# Interface mutations in a minibinder designed against MntR

Target, the bacterial transcriptional regulator MntR: MTIRESAEMYLETILVLSEKGAVRAIDIARAMNFSRPSVSVTVHNLEREHYLSISEDSTIKLEPKGLEIAERIYERHKVLSQLLESIGVSKETAAEDACKIEHDISEETFNCIKKAIKKSGLTAKAAPKASAKAKTTSTKKSK

Starting binder, 74 residues: GIKAVLKKALAEVFSKGGSKKSRKKIERLLKRYEKDFDEAFDEDDEEDREVYDEYVEQFADFFLEKALEILKND

In silico complex, binder last:
């Protein structure tokens, strides 16, 4: 996993957690199952690069630069998970594999995938919105 | 340790000047960085101890750059 892919995973995770409330480095470490020192270093590096800000009480907020990336990766996660589920991949495996793909494909490829999904009618199932939006309820895939 | 290294960085930043308002802001930043490091790093954890010096250096660099930004916008 490249440094860029790692940073994108952090920013997406922060976006998801921010839907639940205030975000701190410990929340990120728990969500990603990474060590506290490693997460703290990464978060402070992202602050240095202006992807996020850290308040005096150590809460984390995405800056516009970081939010743009997080939202882009979140959309990819949602669409790729939906595609994989629609072709028979289990929900858990689809989400895991979407995470592996979402950082490495070009915008051109992603846009073509979205168009192909619309043309084929593979939009019947909702993507797992909660994994990218920090929603704690299960997805409504049964519906 | 982290406190000694950050205090040394603070002295370097203050050698460049700064208003009373900016110096107070930088001192609060120092306290935040010390807190963030202490909450992340467990001196009794063998894995943390193996990377301690590296993490101290990185945090000092992050603090220095952020503190200099505060002075620049003074």

The site comprised a helical face of the target, from R36 to R48, and neighboring strand and loop residues, including I54 to S58. The binder met it with helices 2 and 3. All structures and binding effects described here were computed, and none was tested experimentally. Each variant was compared with the best design at that point, called the template.

## R to L at position 28

Predicted binding by this variant resembled that of the template, which was kept. Binder R28, in helix 2, had formed a salt bridge with target E56, whereas the uncharged leucine only grazed it. The bridge apparently contributed little.

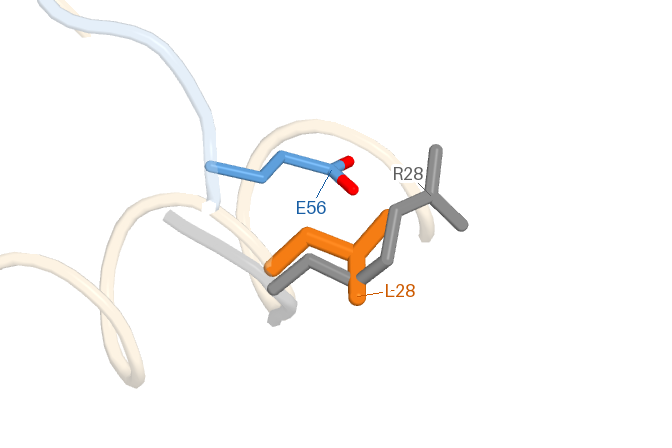
R to L at position 28 beside target E56, with the old side chain gray, the new one orange and target residues blue. Here and below, any dashes link polar atoms that lie close in one sampled model; the discussion ignores those that don't recur across predictions.

## R to W at position 32

This mutation left the binder with stronger predicted binding, and the variant became the template. Arginine, in helix 2, had paired with target E47 and lain against I54 and E56. Tryptophan gave up the salt bridge but kept the packing, reached target H44 and hydrogen-bonded to the E56 backbone. Its broad ring plausibly helped by spanning the target's helix and strand. Binder K66 took over the pairing with E47, although binder Y33 and D36 lost some contacts.

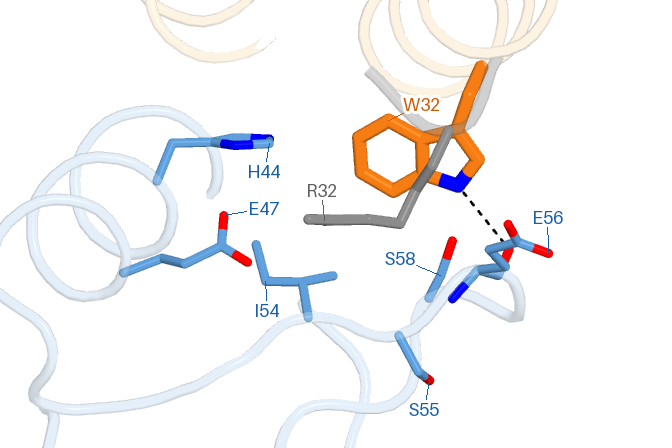
R to W at position 32, with target H44, E47, I54 and E56.

## R to L at position 28, with W32 present

Predicted affinity again appeared the same as the template's, and the mutation was not retained. Binder R28 now only brushed target E56, so little was lost when leucine made no lasting contact.

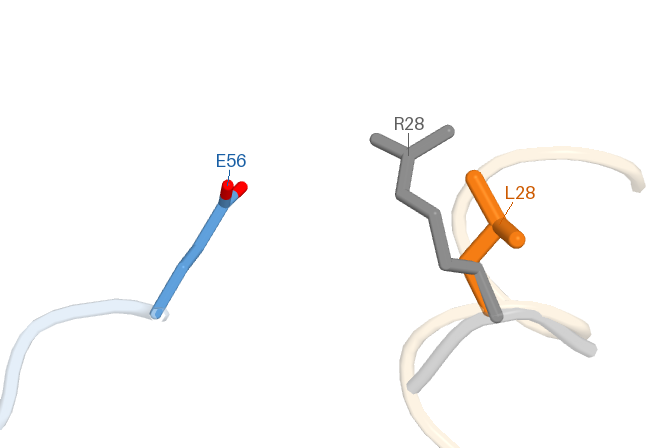
R to L at position 28, with target E56.

## W to S at position 32, Y to R at 33, E to Q at 39 and D to E at 48

Under these mutations, computed affinity moved downward, and the template stood. Binder S32 kept the contacts with target E56 but no longer reached H44 or I54. Binder R33 stayed against H44 and paired with target E47, while binder K66 lost that pairing. Contacts at positions 39 and 48 were unchanged. Reduced packing at position 32 was a plausible cause, but was not isolated.

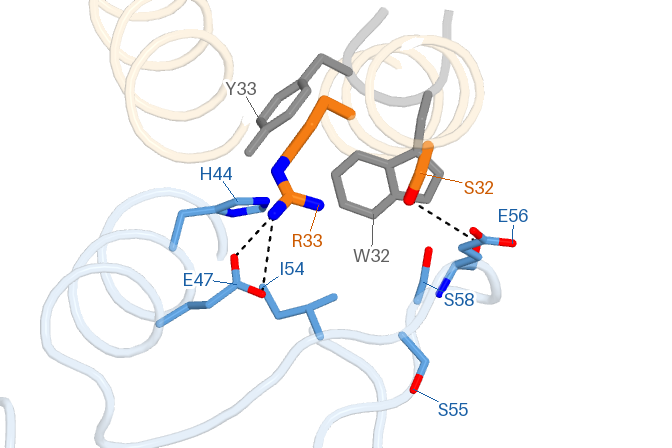
W to S at position 32 and Y to R at 33, with target H44, E47, I54 and E56.

## F to Y at position 41

Predicted binding trailed far behind that of the template, and the variant was discarded. Binder F41, in a loop, had rested on target P37, whereas tyrosine made no persistent contact. The added hydroxyl may have been poorly accommodated, but this one lost contact did not readily explain so large a drop.

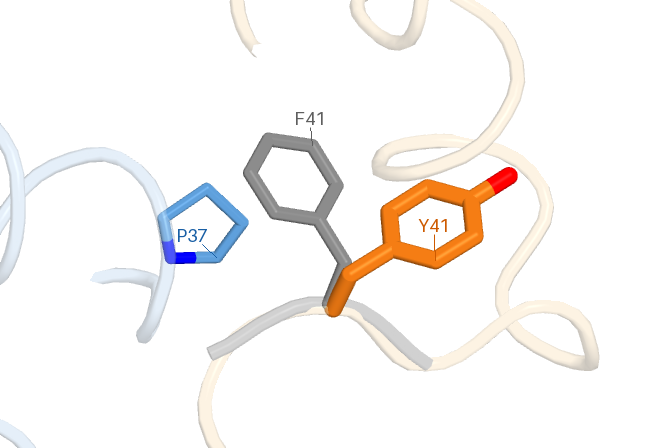
F to Y at position 41, with target P37.

## D to Y at position 36, E to Y at 39, A to G at 40 and F to L at 62

These mutations left a much weaker binder in the predictions and were dropped. No reliable binding pose emerged. In the template, binder D36 had hydrogen-bonded to target H44, and F62 had covered target V41, H44, N45 and R48, while E39 and A40 lay at the interface margin. Crowding by tyrosine, lost aromatic packing or loosening of helix 2 by glycine could each have contributed.

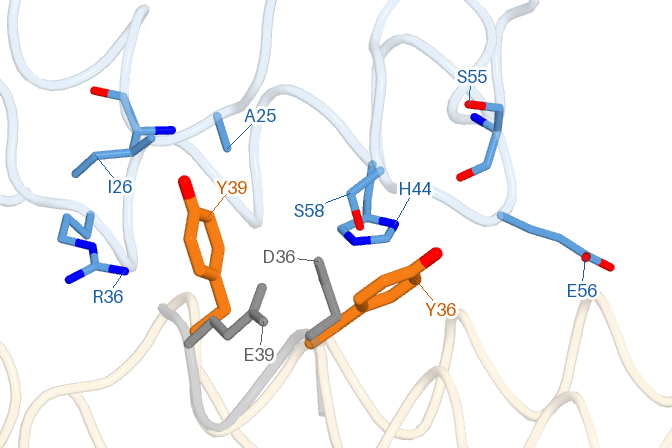
E to Y at position 39 and D to Y at 36, overlaid on the template's pose, with target R36, H44 and S58.

## W to R at position 32, K to Q at 35, E to D at 65 and K to Q at 66

The modeled affinity of this variant was higher than the template's, and all four mutations were carried forward. The restored R32 paired with target E47, hydrogen-bonded to H44 and lay against I54 and E56. Binder Q35 hydrogen-bonded to target S58, where lysine had made no stable contact. In helix 3, D65 preserved the salt bridge with target R48, and Q66 rested against E47 in place of lysine's salt bridge. Binder Y33 and D36 regained hydrogen bonds to target E47 and S58, respectively. The richer polar network may explain the gain, though no single mutation could be credited.

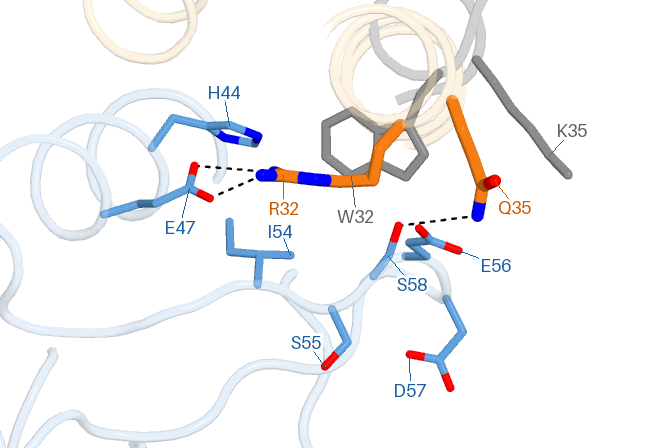
W to R at position 32 and K to Q at 35, with target H44, E47, I54, E56 and S58.

## R to K at position 32

With this mutation, predicted affinity fell sharply, and arginine was retained. Lysine kept the salt bridge with target E47 and touched I54 and S55, but lost H44 and E56. Binder Y33 and Q66 also disengaged from E47, and binder E69 from target H50. Charge alone seemed insufficient, perhaps because lysine lacks arginine's flat guanidinium group and its additional hydrogen-bond donors.

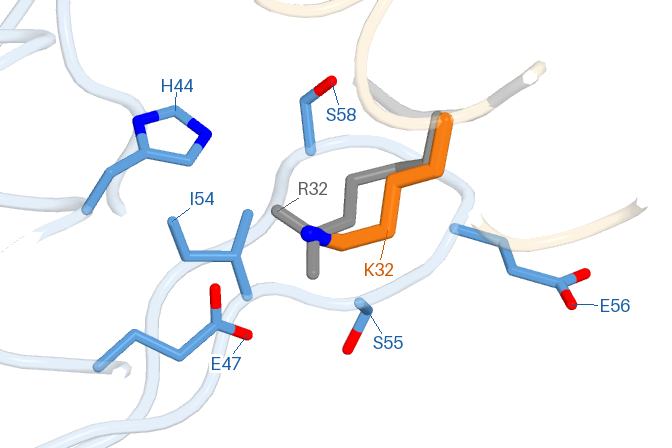
R to K at position 32, with target H44, E47, I54, S55 and E56.

## Y to F at position 33, E to L at 39, F to K at 41 and F to K at 59

Computed binding was far below that of the template, which remained in place. The variant had no dependable pose. It lacked the Y33 hydroxyl that had bonded to target E47, and it put a charge where binder F59 had lain against target S40 and H44. Binder E39 had made a backbone hydrogen bond with target R36, and F41 had no lasting contact in this template. The individual effects could not be separated.

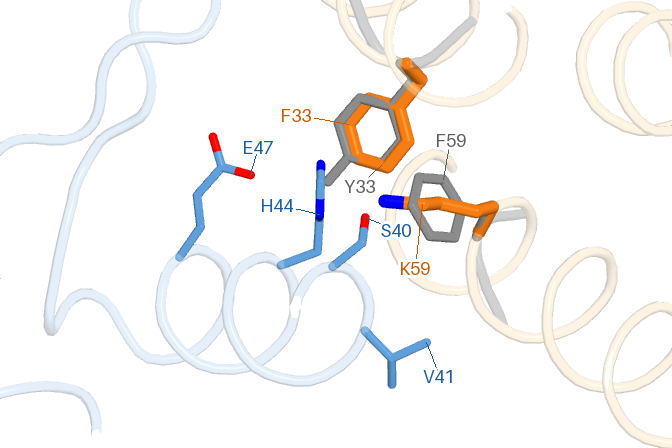
F to K at position 59 and Y to F at 33, overlaid on the template's pose, with target S40, V41, H44 and E47.

## R to H at position 32

Histidine made the binder much weaker by prediction and was not adopted. It touched only target E56, giving up arginine's contacts with H44, E47 and I54. Binder Q35 also lost target S58, and Q66 lost E47. The short, largely neutral side chain probably could not span the gap that arginine and tryptophan had bridged.

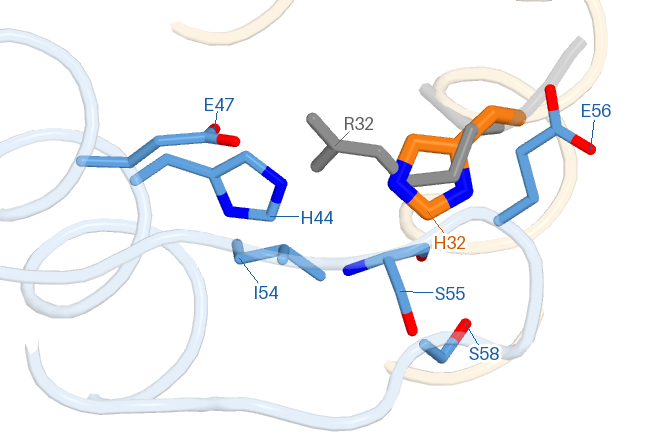
R to H at position 32, with target H44, E47, I54 and E56.

## F to N at position 59, F to I at 62, D to E at 65 and Q to K at 66

The variant's predicted affinity was much lower than the template's, and it was set aside. Its placement on the target was uncertain. Binder E65 and K66 had both occurred in earlier templates, so suspicion fell on the combined removal of F59 and F62. These rings had covered the target helix from S40 to R48, a surface that polar asparagine and shorter, branched isoleucine may have fitted poorly.

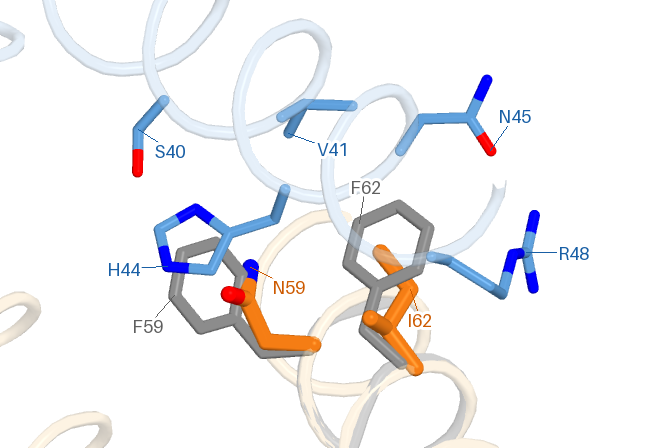
F to I at position 62 and F to N at 59, overlaid on the template's pose, with target S40, V41, H44, N45 and R48.

## Y to H at position 55

Modeled affinity declined under this mutation, so tyrosine stayed. Binder Y55, in helix 3, had lain across target P37 and V41, whereas histidine reached only P37. The smaller, more polar ring probably covered this nonpolar patch less well.

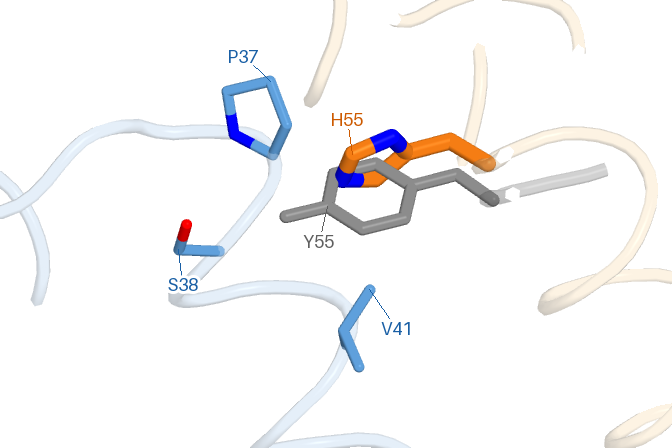
Y to H at position 55, with target P37, S38 and V41.

## E to Q at position 39

Predicted binding matched that of the template, and the mutation was not kept. Both binder residues made the same backbone hydrogen bond with target R36, suggesting that the negative charge was dispensable.

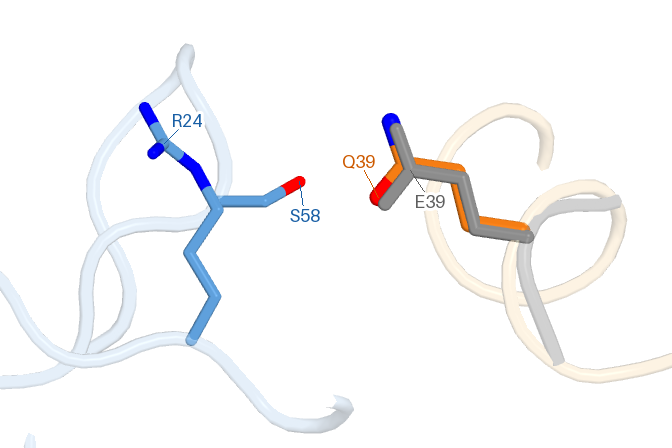
E to Q at position 39, with target R24 and S58.

## R to F at position 32, F to E at 41, D to Q at 48 and E to D at 69

This combination left the binder far weaker in the models and was discarded. No trustworthy pose was obtained. Phenylalanine could not reproduce the polar bonds of binder R32 with target H44 and E47, and unlike tryptophan it had no side-chain hydrogen-bond donor. The other mutations altered the loop at position 41 and the residues that had contacted target P37 (binder D48) and H50 (binder E69), so the cause remained unresolved.

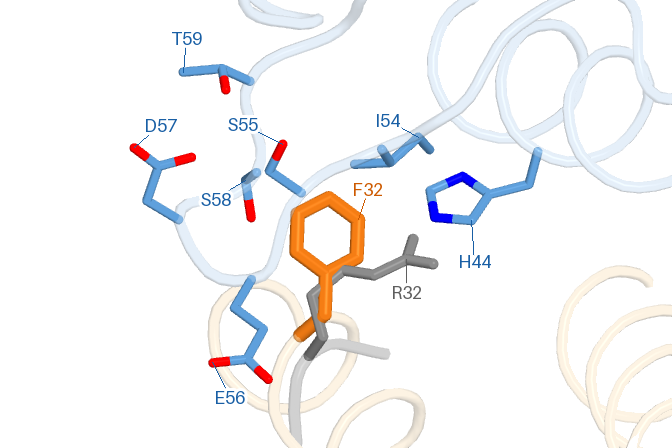
R to F at position 32, overlaid on the template's pose, with target H44, I54, E56 and S58.

## Q to F at position 58

Computed affinity was lower than the template's, and glutamine was retained. Both residues touched target V41 from helix 3, so the hydrophobic ring found no new partner. Binder Q35 lost its hydrogen bond to target S58, possibly because the added bulk shifted the fit.

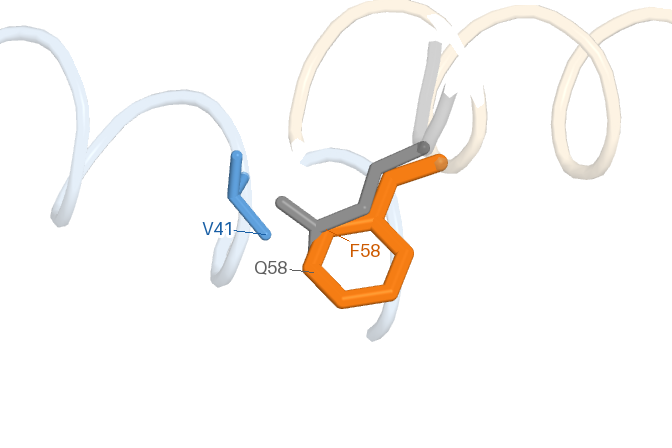
Q to F at position 58, with target V41.

## F to A at position 59

Predicted affinity did not move, and the template was unchanged. Alanine lost phenylalanine's contacts with target S40 and H44. Binder Y33 and Q66 also released target E47, and E69 released H50. However, binder R32 gained contact with target S55 and a hydrogen bond to the I54 backbone, while Q35 bonded to the D57 backbone. These gains may have offset the losses.

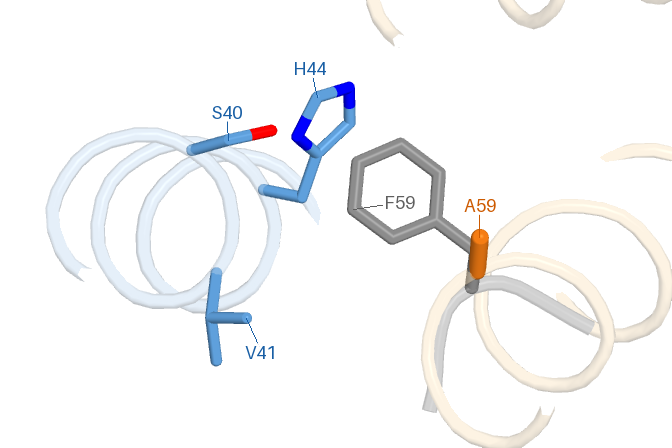
F to A at position 59, with target S40, V41 and H44.

## F to M at position 59

Predicted binding surpassed that of the template, and the mutation was adopted. Methionine lost target S40 but, unlike alanine, stayed against H44. The same contacts with target E47 and H50 were lost as with alanine, while binder R32 bonded to the target backbone at I54, and Q35 at both E56 and D57. A flexible nonpolar side chain may have let helix 2 settle against the strand and loop without sacrificing packing on H44.

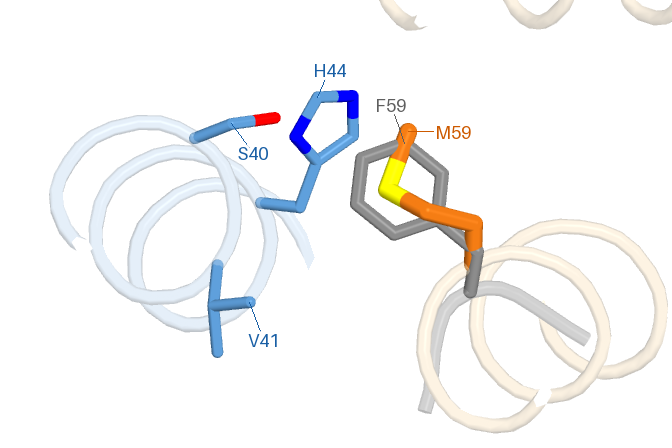
F to M at position 59, with target S40, V41 and H44.

## The best design and the preferences of the site

The M59 variant was the best overall, with a confidently modeled interface and far stronger predicted binding than the starting binder. It differed from the start by K to Q at position 35, F to M at 59, E to D at 65 and K to Q at 66.

Its sequence: GIKAVLKKALAEVFSKGGSKKSRKKIERLLKRYEQDFDEAFDEDDEEDREVYDEYVEQMADFFLDQALEILKND

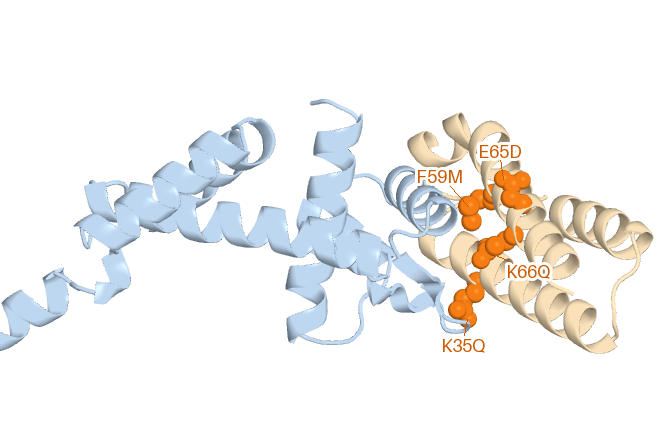
The complete complex, with the target pale blue, the binder pale orange and side chains that differ from the start as orange spheres.

The predictions favored a large hydrogen-bond donor at binder position 32, arginine or tryptophan, able to reach target H44, I54 and E56 together. Beside it, polar Q35 and D36 bonded to the target's E56 to S58 segment and H44. On helix 3, the models preferred tyrosine over histidine at position 55 for target P37 and V41, and flexible methionine at 59 against H44. The best design also kept aromatic F62 across the target helix and an acidic residue at 65 opposite target R48, although neither position was varied alone.

Charge at binder positions 28 and 39 appeared optional. The predictions argued against lysine or histidine at 32, tyrosine at 41 and phenylalanine at 58, and for caution in replacing several packing residues at once.